Fitting a helical minibinder to a NUDIX hydrolase

The site on this NUDIX family hydrolase from Erysipelotrichales poses a mixed chemical problem. Nonpolar side chains on its helices lie beside strands and loops that present lysines, serines and backbone groups. A two-helix binder has to cover the greasy surface without leaving polar groups buried and unpaired.

Target sequence: MEKKLDSQLIYDGKIIKLYKDSVLCDNGNKATREVVRHNGGVGILAIVDNKILLVKQFRYPNAITTLEIPAGKLELNENPKECALRELEEETGYSAKDAIKISKFLPTPGYSDEWLYIYQTQDVFKVENPRACDDDEMIEVIALDIDEAYKQVVSGKIFDSKTIIAIMHAYINKRST

Starting binder sequence: GIKEALEEELEEVRENIEIFEEMLELVQELMFDDEYDDDDYEDYLDYLEWFIRQIIFGLEEMEQVLQEMIAKLS

Co-folded model of the target and the binder:
């Protein structure tokens, strides 16, 4: 267990806040902790005709194109379910009447307080005039058969953590029916 | 109240653990399947098992913290 002794805001960004904290460890020693504060994110598992809706997009930090479930950042005090449905519509043109939280996890607990929530849609339908993505986002929608998506997960072709979890969940549920 | 909120979070954490334990079992089944006995699959399946175990470990530590907090409010 560690007690915070001091906290210094180092960078106040649009997406993240970076802090440098001093802490007292259980052994009596002081340590420095670099902490990223982030509102977290949501991902959404949407299945249409036995195909998982995925998006292909470029991720600047690693300079790679990934295949991921639709996802977005939580705004301060935003309801995660509403965020998930909004991001689904904006990125794929589909929406749903409701969604159920199927998982949450800490993607980077060593330095960030971010939670990721995964929702699964109920009663998916295509929107005729969907809300548009941000104009700096280049997103391609891919519908992938559950079995094929699962094969890409287990072979390492799909490596985004929330997407691995969502596809494995979909495969397990399909296998049980 | 605070206690009820903690109890709801504890239940959610436990349900979440069960989900990841089922995923872990699936990966472990693949590790013993002859179809996935290739070196490329074995290395990646080891990574998937490790990844899922780290998630479960973090959730189990959260479970313990929540149990201790609830016990102090009793």
């Amino acid at each position: 267990m560690e007690k915070k002794l001091d906290s210094q805001l180092i960078y106040d960004g649009k997406i993240i806040k970076l802090y440098k904290d001093s802490v007292l460890c259980d052994n009596g020693n002081k340590a420095t902790r670099e902490v990223v504060r982030h509102n977290g994110g949501v991902g959404i598992l949407a299945i249409v005709d036995n195909k998982i809706l995925l998006v292909k997009q470029f991720r600047y930090p690693n300079a790679i194109t990934t295949l991921e479930i639709p996802a977005g950042k939580l705004e301060l005090n935003e309801n995660p379910k509403e965020c998930a449905l909004r991001e689904l519509e904006e990125e794929t043109g589909y929406s749903a009447k409701d969604a159920i939280k199927i998982s949450k996890f800490l993607p980077t607990p060593g330095y960030s307080d971010e939670w990721l929530y995964i929702y699964q849609t109920q009663d998916v339908f295509k929107v005729e005039n969907p809300r548009a993505c941000d104009d700096d986002e280049m997103i391609e929608v891919i519908a992938l058969d559950i079995d094929e998506a699962y094969k890409q997960v287990v072979s390492g072709k799909i490596f985004d953590s929330k997407t691995i979890i969502a596809i494995m969940h979909a495969y397990i549920n399909k296998r049980s029916t | 109240g605070i206690k009820e909120a903690l109890e709801e979070e504890l239940e959610e954490v436990r349900e979440n653990i069960e989900i990841f334990e089922e995923m872990l079992e699936l990966v472990q089944e693949l590790m013993f399947d002859d179809e996935y006995d290739d070196d490329d699959y074995e290395d990646y399946l080891d990574y998937l098992e490790w990844f899922i175990r780290q998630i479960i470990f973090g959730l189990e530590e959260m479970e313990q913290v929540l149990q201790e907090m609830i016990a102090k409010l009793s």

All structures and binding outcomes here are computed predictions, not measurements. Residues numbered above 100 belong to the target, and the rest to the binder. Each candidate is made from, and compared with, the best design so far, called the parent.

Candidate 1. E9R reverses the charge of a first-helix glutamate that grazes the target's K104. The modelled interaction gets weaker, and the starting design remains the parent. The binder can no longer be placed reliably, so its new contacts are unknown, but repulsion between arginine and lysine is a plausible cause.

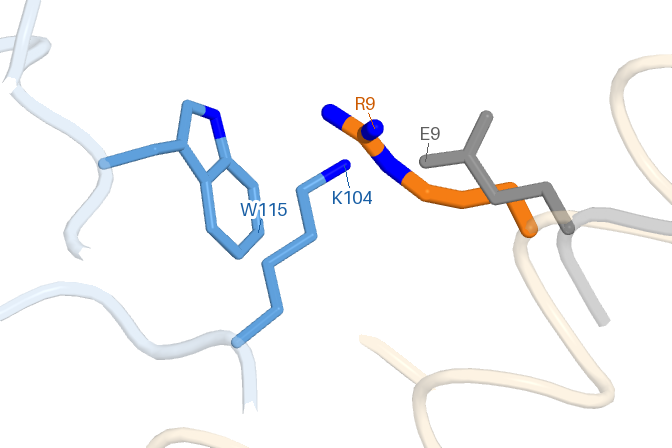
E9R near the target's K104 and W115, with the old side chain gray, the new one orange and target residues blue. The close-ups each come from a single predicted structure, whose polar contacts are dashed; the text counts only contacts that most of the models share.

Candidate 2. E9Y, Y44F and M62H come together. E9 grazes K104, while on the second helix Y44 rests against G156 and M62 brushes W115. The candidate ranks lower and is dropped. Its placement is too uncertain to separate the changes, though it shares with candidate 1 the removal of a negative charge near K104.

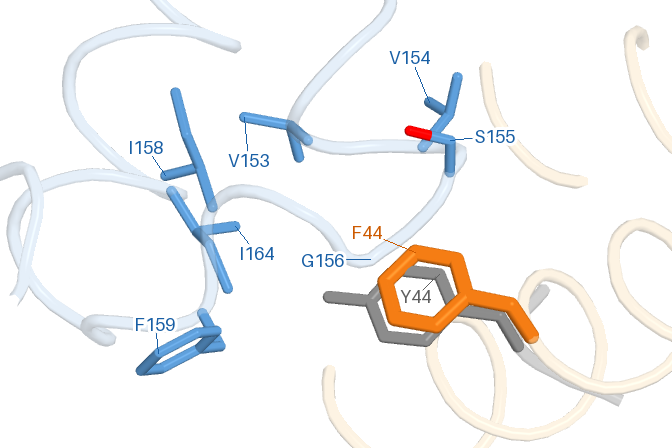
Y44F beside the target's V153, V154, S155 and G156.

Candidate 3. Y44N and F51M replace two second-helix rings, which lie against G156 and S161 respectively. The result is a large predicted gain, and this becomes the parent. N44 hydrogen bonds to the backbone of V153 and V154 and touches S155, while M51 reaches both S161 and I164. Elsewhere, F20 gains contact with F105, and L59 with W115. A short amide may suit the backbone where this target helix ends, and flexible methionine may let the binder settle closer, but neither change is tested alone.

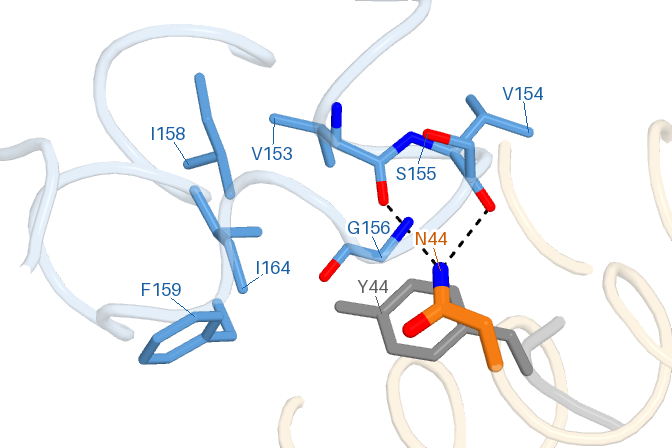
Y44N beside the target's V153, V154, S155 and G156.

Candidate 4. L26M alters a first-helix leucine nestled among Y150, M168, Y171 and I172. The ranking is essentially unchanged, and the parent stays. M26 keeps all of these contacts except Y171. N16 gains a hydrogen bond to S103, while F20 leaves S103 and E29 loses its salt bridge to R175. The patch seems to accept either nonpolar side chain.

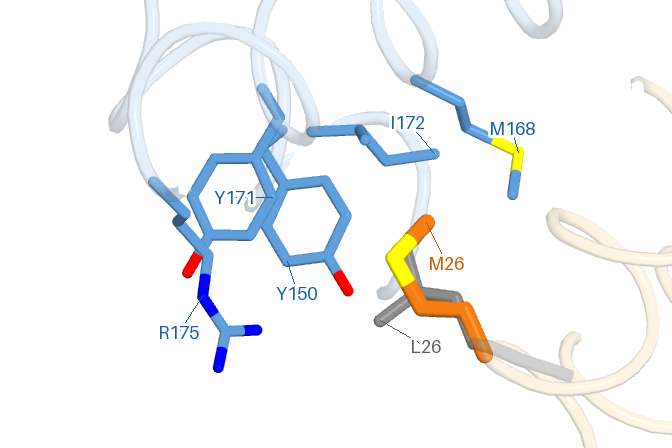
L26M among the target's Y150, M168, Y171 and I172.

Candidate 5. E9L and F20E alter the first helix, where E9 now forms a salt bridge with K104 and F20 lies against S103, F105 and I165. The modelled interaction gets much weaker, and both are discarded. No dependable binding arrangement emerges. Breaking the ion pair and pushing a carboxylate against nonpolar surface could each be costly.

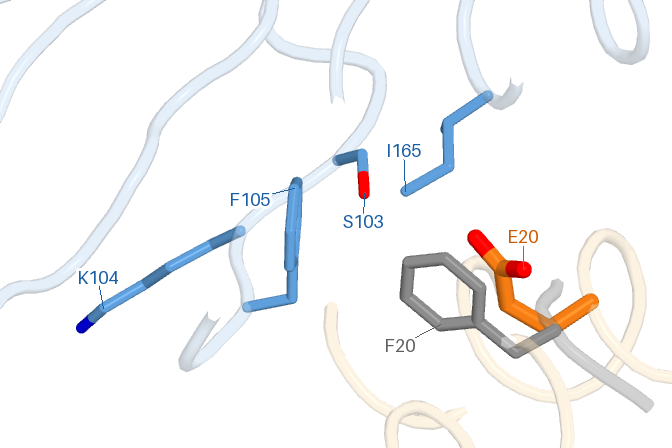
F20E near the target's S103, F105 and I165.

Candidate 6. N16P replaces an asparagine hydrogen bonded to the K104 backbone, and F20Y adds a hydroxyl to the ring touching S103, F105 and I165. The pair is predicted to be harmless but brings no gain, so the parent stands. P16 touches S103. Y20 stays against S103 and I165, loses F105, and hydrogen bonds to S103 and the K104 backbone. I55 gains I165, while L26 loses M168 and E29 loses R175. The tyrosine may take over the polar role of N16, offsetting proline's usual cost in a helix.

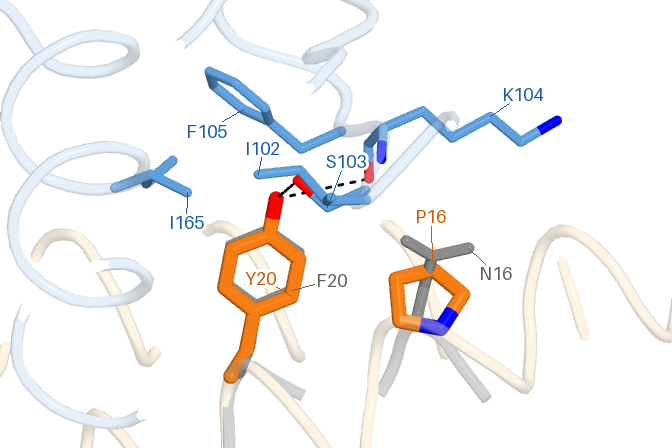
F20Y and N16P near the target's S103, K104, F105 and I165.

Candidate 7. V27E and L59D introduce acids where V27, on the first helix, grazes M168 and L59, on the second, lies against W115. A large predicted loss follows, and neither is kept. E27 presses against M168, while D59 makes no lasting contact. L30 gains Y150, but F20 loses F105. Both charges face nonpolar surface, which probably cannot repay the cost of stripping away their water.

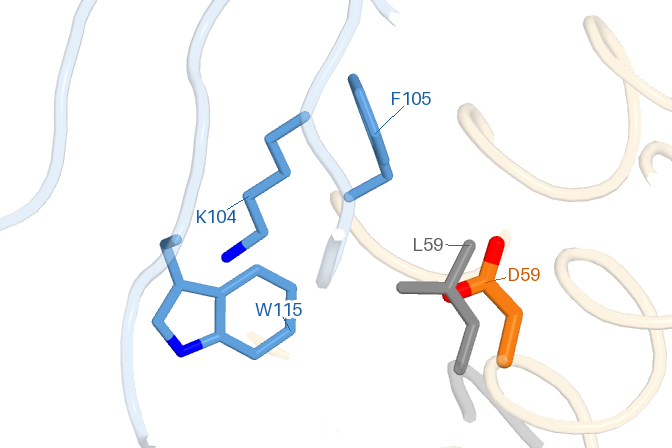
L59D near the target's K104, F105 and W115.

Candidate 8. N16L and Y41F each remove a polar group. N16 bonds to the K104 backbone, and Y41, on the second helix, touches V154 and S155. This candidate ranks lower and is set aside. L16 meets S103 and K104 without a hydrogen bond, and F41 keeps the tyrosine's contacts. F20 loses S103 and L26 loses M168. Unlike in candidate 6, nothing replaces the backbone bond, which may explain the loss, although Y41F could contribute.

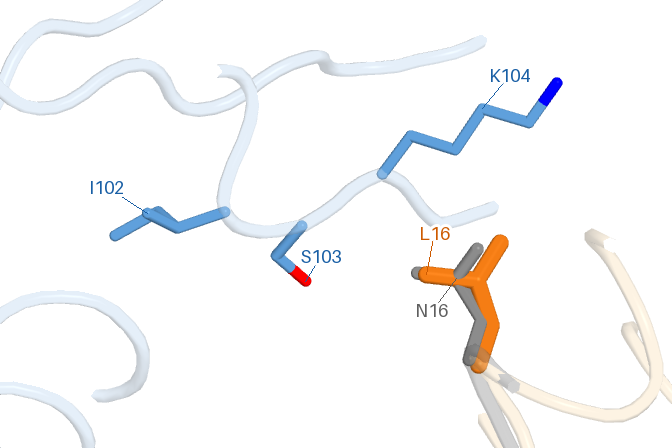
N16L beside the target's I102, S103 and K104.

Candidate 9. M62Y replaces a second-helix methionine that now rests against W115. The change is predicted to be helpful and enters the parent. Y62 has the same partner, so no new contact explains the gain, but a broad ring may cover the tryptophan better. The smaller, more polar histidine in candidate 2 came with other changes and offers no clean comparison.

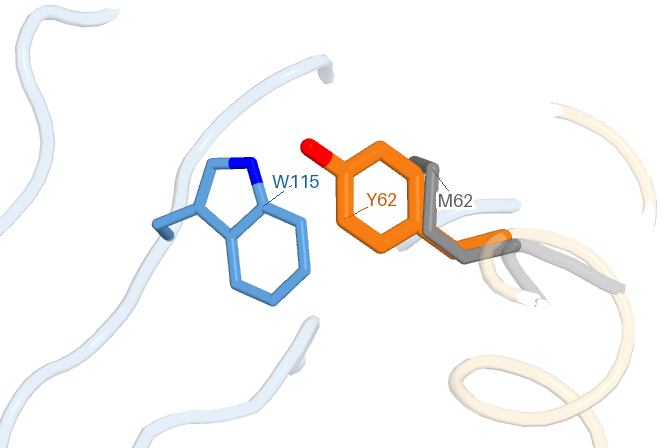
M62Y beside the target's W115.

Candidate 10. I19K, E22Q and I52V are combined. On the first helix, I19 brushes I102 and E22 lies against I172, while on the second, I52 touches M168. The modelled interaction holds about level, and the parent is retained. K19 hydrogen bonds to the I102 backbone, Q22 only skims I172, and V52 falls out of contact. N16 and F20 both lose their contact with S103. The new bond may balance the thinner packing, or these contacts may matter little.

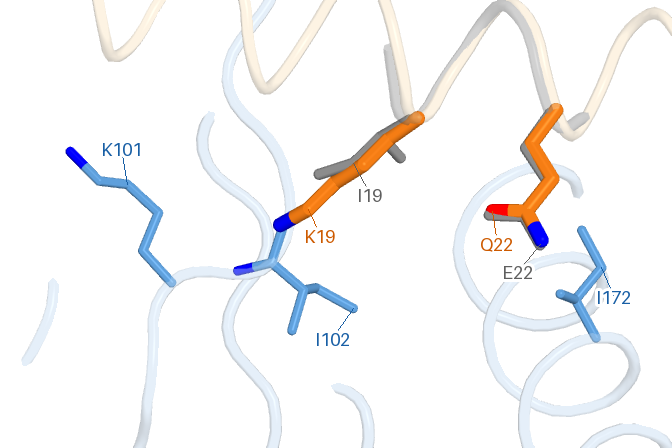
I19K and E22Q near the target's K101, I102 and I172.

Candidate 11. M23F and I52F put rings in place of M23, a first-helix residue against I165, M168 and H169, and I52, against M168. There is neither a predicted gain nor a loss, so neither change is adopted. F23 adds I172 to the methionine's contacts, F52 stays on M168, and N16 and F20 again leave S103. There appears to be room for both rings, but bulk alone buys nothing here.

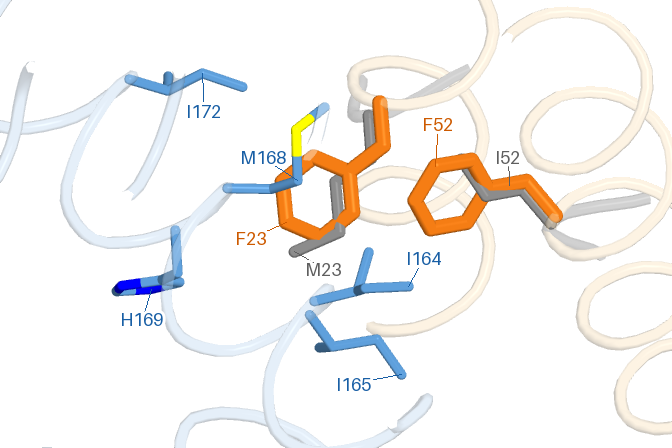
M23F and I52F near the target's I165, M168, H169 and I172.

Candidate 12. V27A trims the valine that grazes M168, and L30M replaces a first-helix leucine resting on V154. The pair is predicted to be harmful, and the parent stays. A27 still skims M168, while M30 shifts to Y150 and L45 comes into contact with V154. The contacts give no clear explanation, though poorer packing between the binder's own helices is possible.

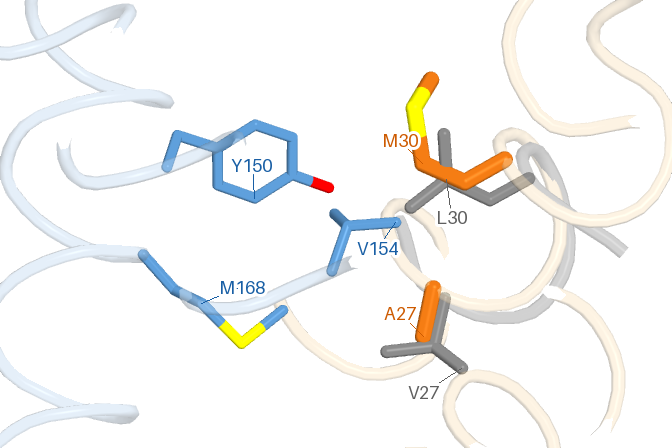
L30M and V27A near the target's Y150, V154 and M168.

Candidate 13. I19M, Y47W and I52F are made together. I19 brushes I102, Y47 on the second helix has no consistent target partner, and I52 touches M168. The modelled interaction gets stronger, and all three pass into the parent. M19 lies against S103, W47 reaches I164, and F52 spans I164 and M168. E12 loses a salt bridge to K104, and N16 and F20 lose contact with S103. Fuller burial of I164 is a likely reason for the gain. I52F brought no benefit alongside M23F, so it may need its present companions or contribute little.

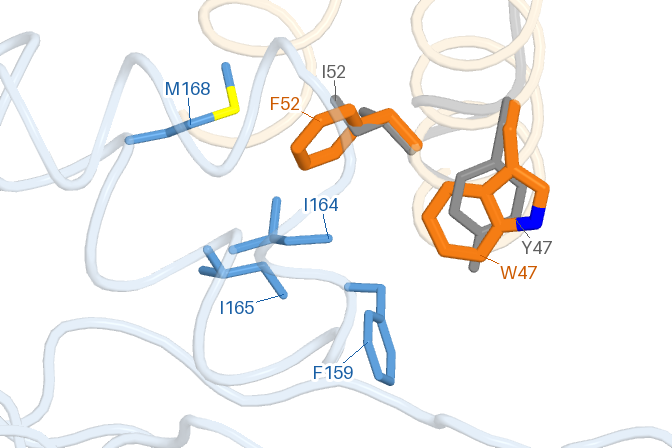
I52F and Y47W near the target's F159, I164 and M168.

Candidate 14. M23F, L26M and E29D run along the first helix. M23 touches I165, M168 and H169, L26 touches Y150, M168, Y171 and I172, and E29 has no stable partner. The candidate ranks level with the parent and is not kept. F23 adds I172, M26 keeps the leucine's contacts, and D29 remains unpaired. N16 gains contact and a hydrogen bond with S103, which M19 leaves. The replacements probably cover much the same surface.

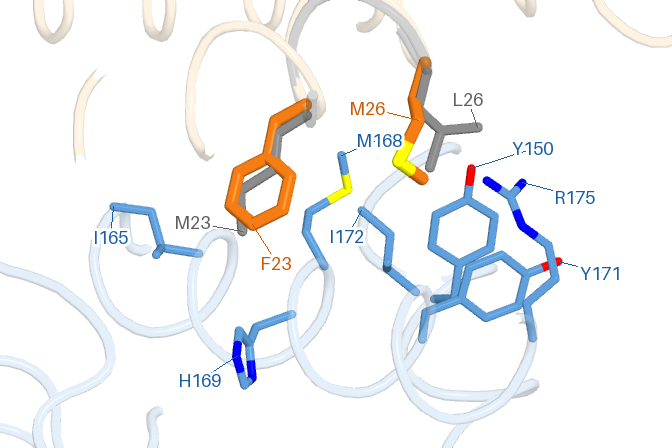
L26M and M23F among the target's Y150, I165, M168, H169, Y171 and I172.

Candidate 15. E42K reverses a second-helix charge that makes no regular contact with the target. It is predicted to be harmless, with no gain, and the parent is unchanged. K42 finds no partner either, presumably because it faces solvent.

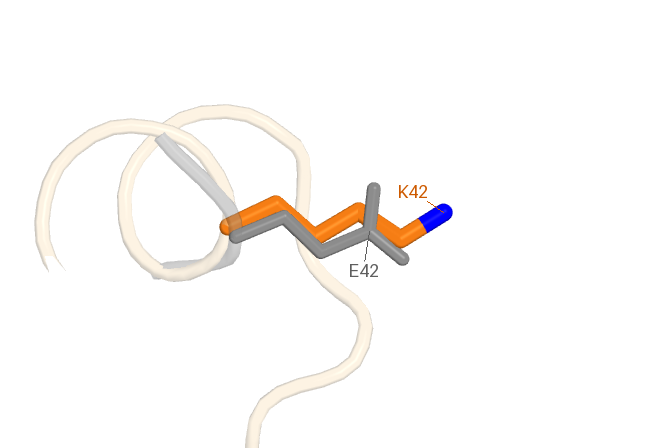
E42K, with no target residue close enough to be drawn.

Candidate 16. M23F and L26M return without E29D, replacing the same two residues that cover the target from I165 to I172 and at Y150. The modelled interaction is about as strong as before, so the parent stands. F23 again adds I172, M26 keeps the leucine's partners, and N16 bonds to S103 as M19 leaves it. The match with candidate 14 suggests that E29D was hiding no benefit.

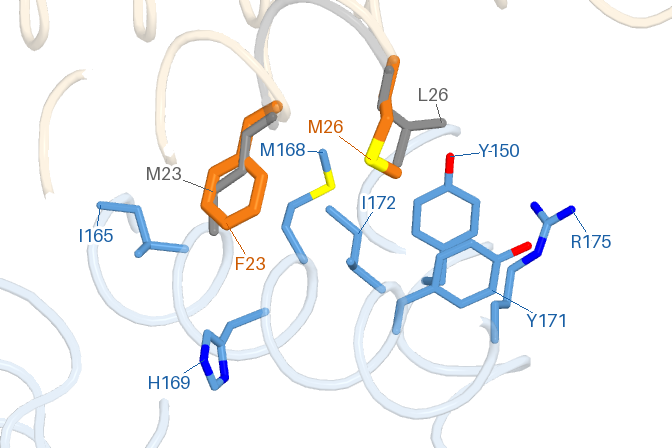
L26M and M23F near the target's Y150, M168, Y171 and I172.

The best design overall is candidate 13, which carries I19M, Y44N, Y47W, F51M, I52F and M62Y. It ranks far higher than the start, and its interface is predicted with confidence.

Final binder sequence: GIKEALEEELEEVRENIEMFEEMLELVQELMFDDEYDDDDYEDNLDWLEWMFRQIIFGLEEYEQVLQEMIAKLS

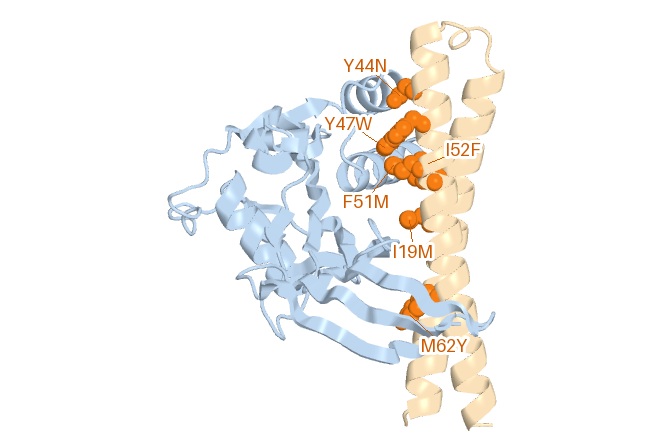
The whole final complex, with the target pale blue, the binder pale orange and side chains that differ from the start as orange spheres.

The predictions favor a continuous nonpolar face over the target's helices. Binder positions 23 and 26 cover the patch around M168 and I172, accepting methionine or phenylalanine at 23 and leucine or methionine at 26. W47, L48, M51 and F52 surround I164, while L30, Y36 and Y41 cover V154. Toward the strands, the favored arrangement has an aromatic ring at 20 near F105 and I165, I55 against F105, and leucine at 59 with tyrosine at 62 against W115.

Polar groups are favored where they have a definite partner: an acid at 9 for K104, a short amide at 44 for the V153 and V154 backbone, and a hydrogen bond to the K104 backbone from N16 or a tyrosine at 20. Some of this evidence comes from combined changes, as do the warnings against acids at 20, 27 and 59 and against pairing V27A with L30M. The predictions also disfavor arginine at 9, and they offer no reward for extra bulk at 23 or a charge reversal at 42.